The target is a HigB family toxin from a type II toxin-antitoxin system of the Bacteroidota/Chlorobiota group: MKPIRNLIDEIENGNFESPQELIKTRPDADCVHGGEFYFFDINIHRTLILIEFEENGAATIVWAGNHDDYELTFKNNRKVIKKWLRDNDWI

The starting binder is an antibody Fv: VH: EVQLVQSGAEVKKPGSSVKVSCKASGYTFRSSAISWVRQAPGQGLEWMGEIIVILDFPYYAQKFQGRVTITADESTSTAYMELSSLRSEDTAVYYCARGDYVIKGLLYWGQGTLVTVSS VL: NFMLTQPHSVSESPGKTVTISCTRSSGRIRNRLLQWYQQRPGSAPTTVIYRGSNRFSGVPDRFSGSIDSSSNSASLTISGLKTEDEADYYCQSSDSVHRAFVFGGGTKLTVL

The site mixes greasy and charged surfaces. The heavy chain covers target I4, R5, the strand from I61 to G65, and W84 and N88, while the light chain reaches acidic E12, E55 and D89. Binder residues are marked heavy or light, and numbering is sequential along each chain. None of these binders has been made or tested, so every structure and outcome is a prediction.

Q: With heavy Y to V at position 101 and light R to I at position 51, is the binder predicted to become less sticky?

A: Yes, less sticky. In the starting design, our first baseline, heavy Y101 in CDR-H3 rests on target V62 and W63, and light R51 in CDR-L2 meets D89. The mutant has no reliable modelled structure, and neither swap can be blamed alone.

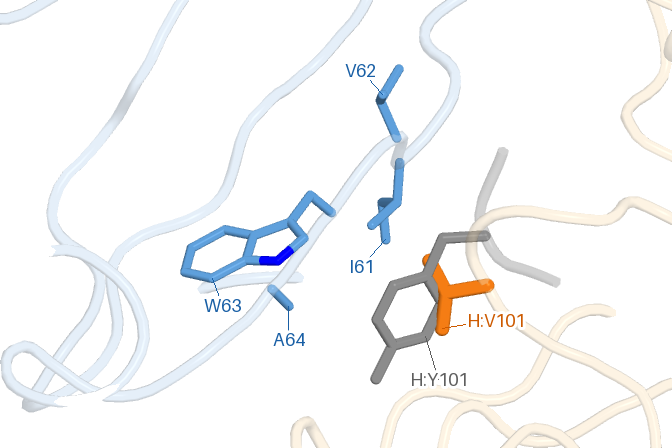
Heavy Y to V at position 101 near target I61, V62, W63 and A64, with the old side chain gray, the new one orange and target residues blue. Each close-up shows one of several predicted models, with close polar atoms joined by dashes; a bond that most other predictions lack is treated as absent in the text.

Q: Is the mutant with heavy I to E at position 54 predicted to be the better binder?

A: No, it is predicted worse. Heavy I54 in CDR-H2 lies against target A64 and G65. The mutant cannot be placed with confidence, but those small residues plausibly offer nothing to offset a buried charge.

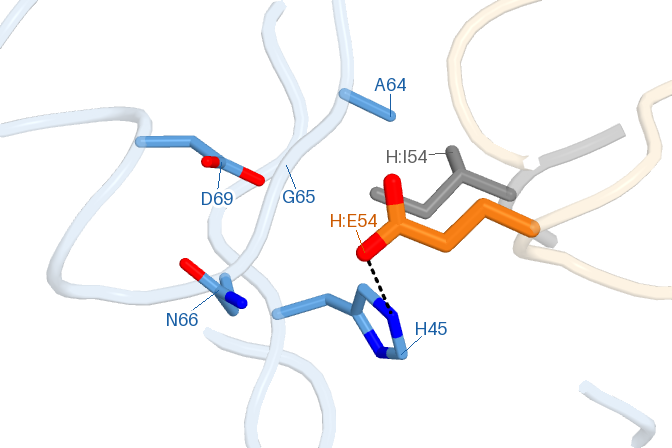
Heavy I to E at position 54, near target H45, A64, G65 and D69.

Q: How would light R to K at position 30 change the modelled interaction?

A: It likely wouldn't, so the baseline stays. This CDR-L1 arginine leans on target E55, while lysine grazes E52. Both keep a positive charge near acidic residues, which may explain the tie.

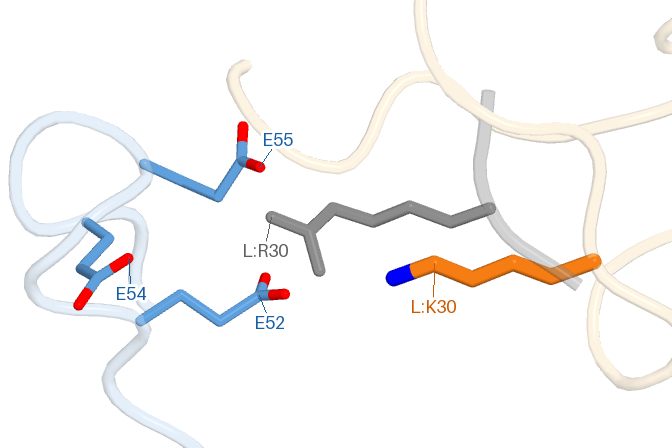
Light R to K at position 30, near target E52, E54 and E55.

Q: True or false: heavy F to V at position 57 with heavy Y to V at position 101 is predicted to outperform the baseline.

A: False, it is expected to underperform. Heavy F57 in CDR-H2 covers target I4 and R5, and heavy Y101 covers V62 and W63. Two short valines may leave gaps, though no dependable pose confirms this.

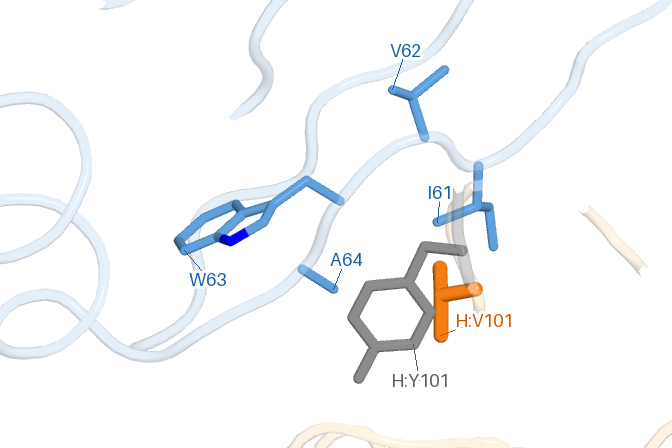
Heavy Y to V at position 101, near target I61 through A64.

Q: Following heavy Y to I at position 101 and heavy V to N at position 102, how does predicted binding compare with the baseline?

A: It is far better, and both swaps enter the baseline. Heavy I101 sits on target I61, where tyrosine meets V62 and W63 instead. Heavy N102 keeps valine's contacts with W84 and N88 and adds W90, while heavy K104 gains a hydrogen bond to the I61 backbone. CDR-H3 seems to fit better, but the credit belongs to the pair.

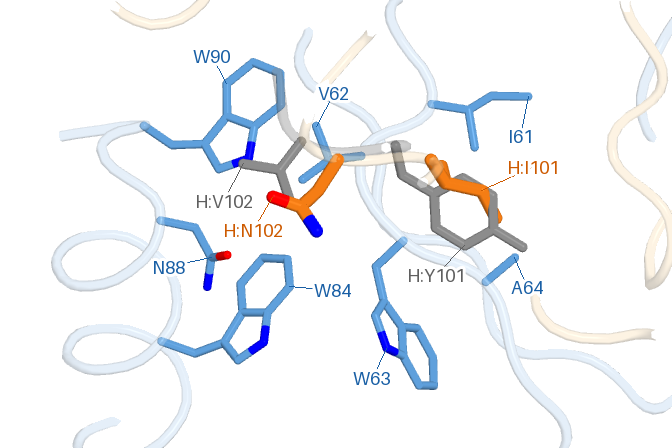
Heavy Y to I at position 101 and V to N at position 102, near target I61 through A64, W84, N88 and W90.

Q: Does heavy N to G at position 102 reduce predicted binding?

A: Yes, it does. Asparagine nestles against target W84, N88 and W90, whereas glycine only brushes V62 and W90. Heavy K104 loses its hold on I61 and W90, and light R99 its salt bridge to E12. The side chain probably both fills space and steadies the loop.

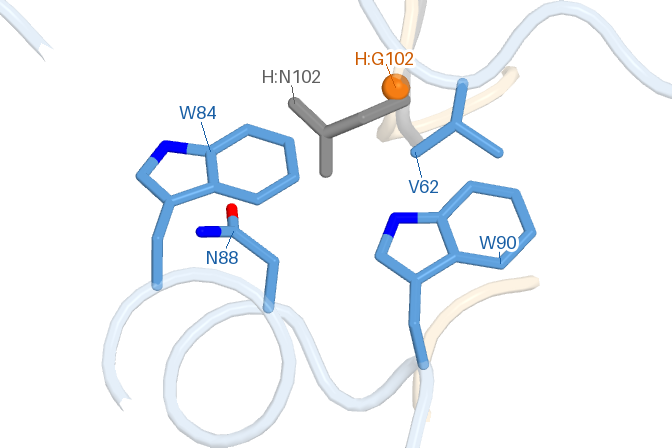
Heavy N to G at position 102, near target V62, W84, N88 and W90.

Q: With heavy N to D at position 102 and light R to F at position 30, is the binder expected to become less sticky?

A: Yes, far less, and no trustworthy pose emerges. Heavy N102 touches two target tryptophans, where a charge could be costly, while light R30 only skims E52. That casts suspicion on aspartate, but the paired swaps cannot be separated.

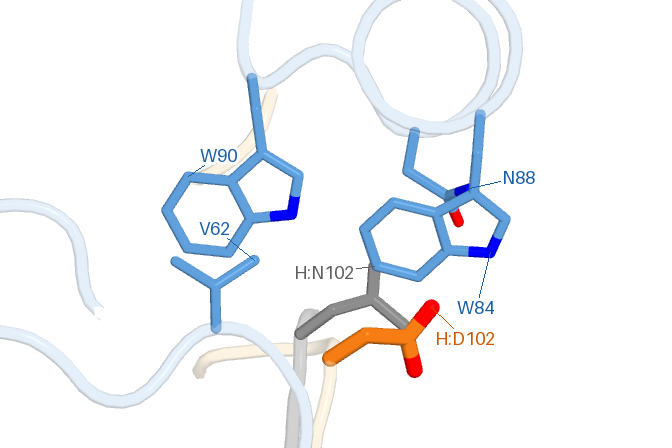
Heavy N to D at position 102, near target V62, W84, N88 and W90.

Q: Is the mutant with light S to K at position 96 predicted to be the better binder?

A: No, it is predicted far worse. Light S96 in CDR-L3 hydrogen-bonds to target E52, while lysine makes only glancing contact with L50, E52 and T60. The salt bridge from light R51 to D89 also goes, as does the bond from heavy K104 to I61. Despite its attractive charge, lysine is probably too long here.

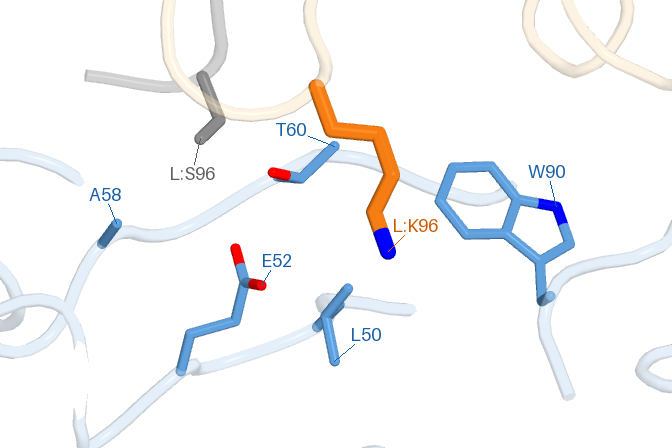
Light S to K at position 96, near target L50, E52 and T60.

Q: How would light R to Y at position 51 change the modelled interaction?

A: It would weaken it. Arginine hydrogen-bonds to target N88 and forms a salt bridge with D89, whereas neutral tyrosine hardly reaches N88. Heavy I101 and heavy K104 also lose contact with I61, suggesting that this polar anchor helps seat CDR-H3.

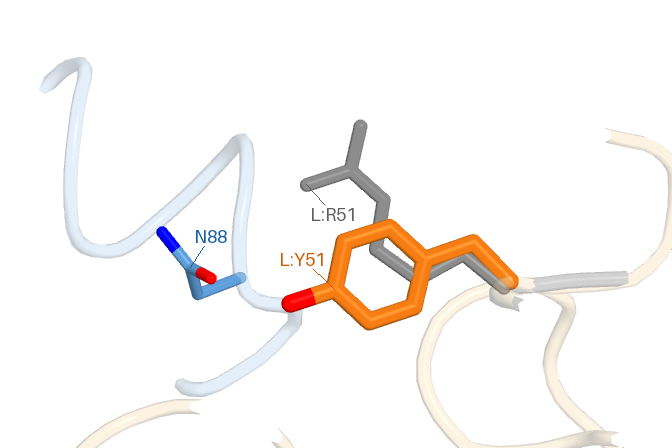
Light R to Y at position 51 near target N88, with the old binder laid onto the new pose.

Q: True or false: heavy I to V at position 54 is predicted to outperform the baseline.

A: False, it is expected to underperform. Isoleucine spans target H45, A64 and G65, but valine, one carbon smaller, keeps only A64. A new contact between heavy D56 and target M1 apparently fails to compensate.

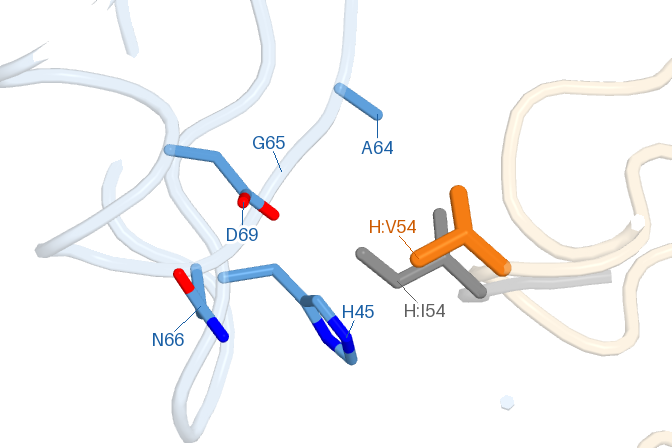
Heavy I to V at position 54, near target H45, A64 and G65.

Q: Following heavy F to L at position 57, how does predicted binding compare with the baseline?

A: It is better, and this mutant becomes the baseline. Leucine keeps target I4 and R5 while giving up I8 and I61, and neighboring heavy D56 gains a salt bridge to K2. A smaller hydrophobic side chain may let the loop settle more favorably.

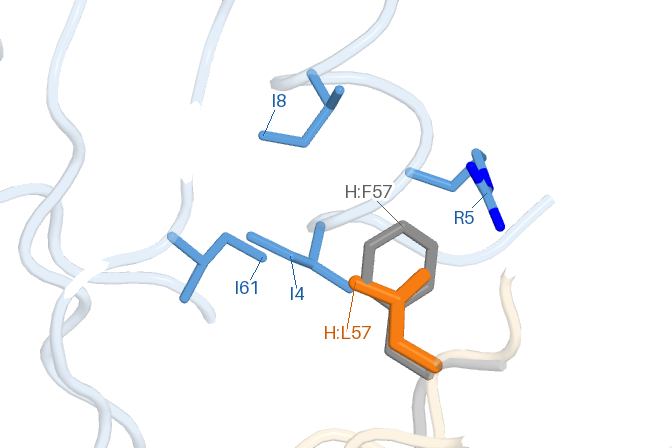
Heavy F to L at position 57, near target I4, R5, I8 and I61.

Q: Do heavy I to P at position 101 and light R to K at position 32 together reduce predicted binding?

A: Yes, greatly. Heavy I101 rests on target I61, while light R32 in CDR-L1 hydrogen-bonds to the backbone of N88 and D89. Proline could distort the loop, and lysine lacks arginine's broad bonding head, but with two swaps and an uncertain pose the cause stays open.

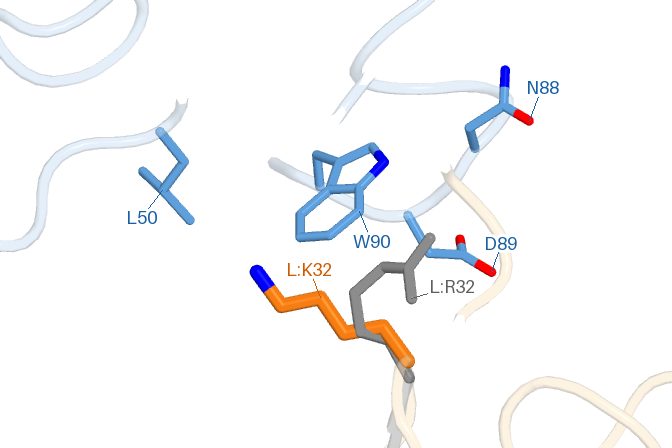
Light R to K at position 32, near target L50, N88, D89 and W90.

Q: With heavy L to Y at position 57, is the binder predicted to become less sticky?

A: Yes, far less. Both residues touch target I4 and R5, so local contacts don't explain it. Farther away, heavy N102 loses its N88 contact and W90 hydrogen bond, and light R32 its bond to N88. Perhaps the bulkier ring shifts the whole binder.

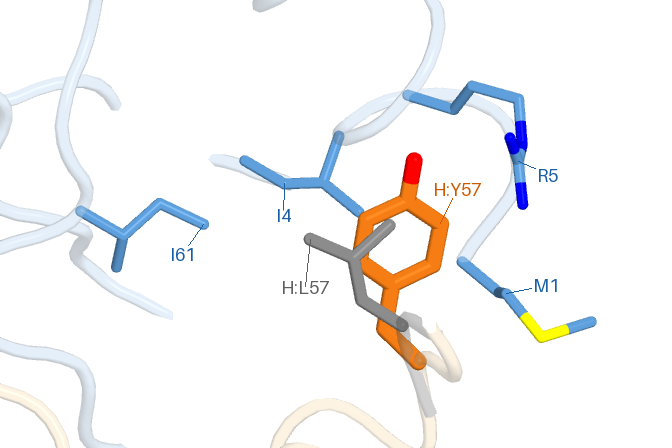
Heavy L to Y at position 57, near target M1, I4, R5 and I61.

Q: Is the mutant with light V to G at position 97 predicted to be the better binder?

A: Yes, it is predicted better and becomes the baseline. This CDR-L3 valine scarcely meets target E55 and A58, whereas glycine's backbone hydrogen-bonds to T60. Light H98 gains a bond to the I61 backbone and light S96 reaches E55, although light R51 loses its bond to N88. Removing the side chain likely lets the loop approach the strand.

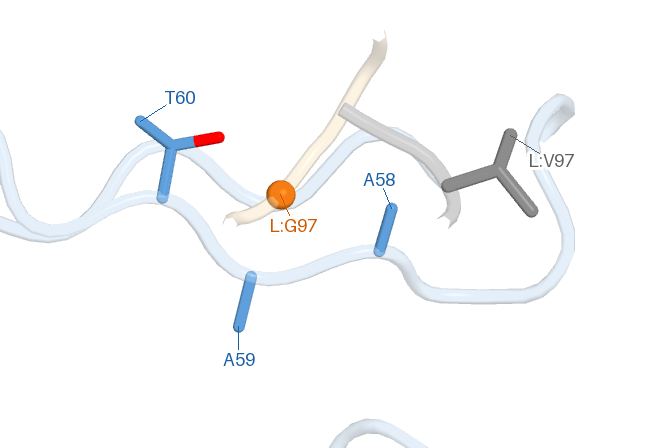
Light V to G at position 97 near target A58, A59 and T60, with the old binder laid onto the new pose.

Q: How would heavy L to D at position 57 change the modelled interaction?

A: It would weaken it sharply. Leucine now contacts target I4, R5 and I61. Aspartate keeps I4 and forms a salt bridge with R5, but both it and heavy L55 lose I61. The charge pair seems a poor trade for hydrophobic cover.

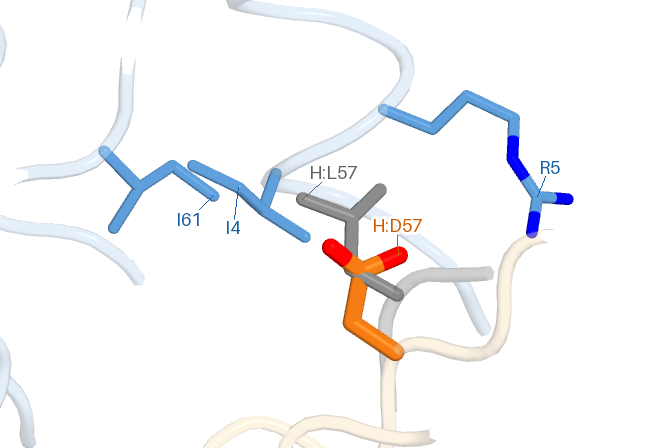
Heavy L to D at position 57, near target I4, R5 and I61.

Q: True or false: heavy L to D at position 55 is predicted to outperform the baseline.

A: False, it is expected to fall far short. This CDR-H2 leucine lies across target H45, I61 and A64. Aspartate turns instead to I4 and bonds to its backbone, while heavy I52 loses I61 and light R32 loses both backbone bonds. The abandoned patch apparently needs a nonpolar partner.

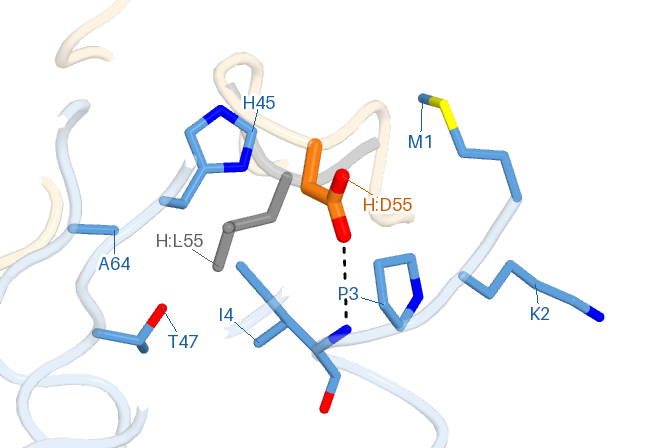
Heavy L to D at position 55, near target I4, H45, T47 and A64.

Q: Following light R to E at position 32, how does predicted binding compare with the baseline?

A: It is worse. Arginine bonds to the backbone of target N88 and D89 and lies against W90, while glutamate merely grazes D89. It cannot donate those bonds and is probably repelled by the acidic neighbor.

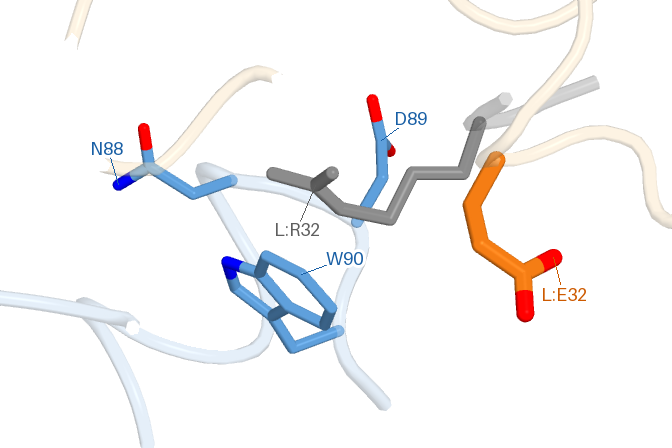
Light R to E at position 32, near target N88, D89 and W90.

Q: Does light H to R at position 98 reduce predicted binding?

A: Yes, it does. This CDR-L3 histidine fits against target T60 and I61 and bonds to the I61 backbone. Arginine finds no lasting contact, and light S96 slips off E55, suggesting that the longer, charged side chain fits poorly beside the strand.

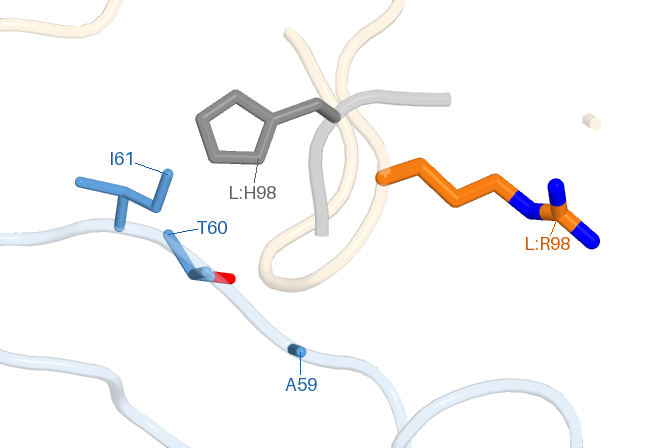
Light H to R at position 98, near target A59, T60 and I61.

The best design overall carries heavy L57, heavy I101, heavy N102 and light G97, and is predicted to bind far better than the start: VH: EVQLVQSGAEVKKPGSSVKVSCKASGYTFRSSAISWVRQAPGQGLEWMGEIIVILDLPYYAQKFQGRVTITADESTSTAYMELSSLRSEDTAVYYCARGDINIKGLLYWGQGTLVTVSS VL: NFMLTQPHSVSESPGKTVTISCTRSSGRIRNRLLQWYQQRPGSAPTTVIYRGSNRFSGVPDRFSGSIDSSSNSASLTISGLKTEDEADYYCQSSDSGHRAFVFGGGTKLTVL

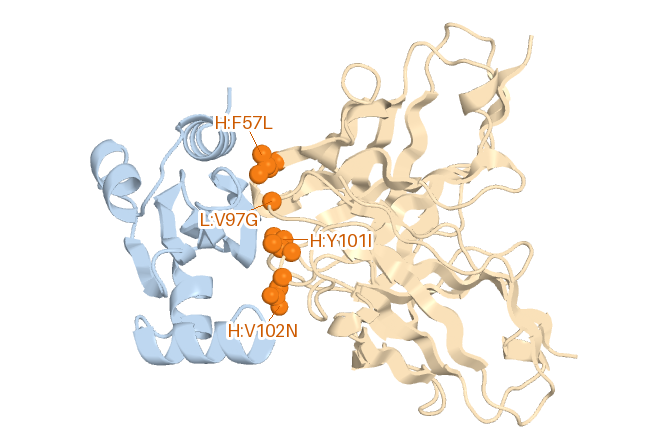
The whole final complex, with the target pale blue, the binder pale orange and side chains that differ from the start as orange spheres.

Against this target, the predictions favor aliphatic side chains over the patch formed by I4, H45, I61 and A64. Heavy I54, heavy L55 and heavy L57 supply them, along with heavy I101, whose contribution is never isolated. Acids at heavy 54, 55 or 57 fare poorly, as does a shorter chain at heavy 54, and leucine beats both rings tried at heavy 57.

Around target W84, N88, D89 and W90, they favor hydrogen-bond donors: neutral asparagine at heavy 102 and arginines at light 32 and 51. Stripping heavy 102 to glycine or removing either positive charge lowers predicted binding.

Beside target E52, T60 and I61, they favor a close-fitting CDR-L3, with serine at light 96, glycine at light 97 and histidine at light 98. Long basic side chains at light 96 and 98 are best avoided, even where a nearby target acid makes one look tempting.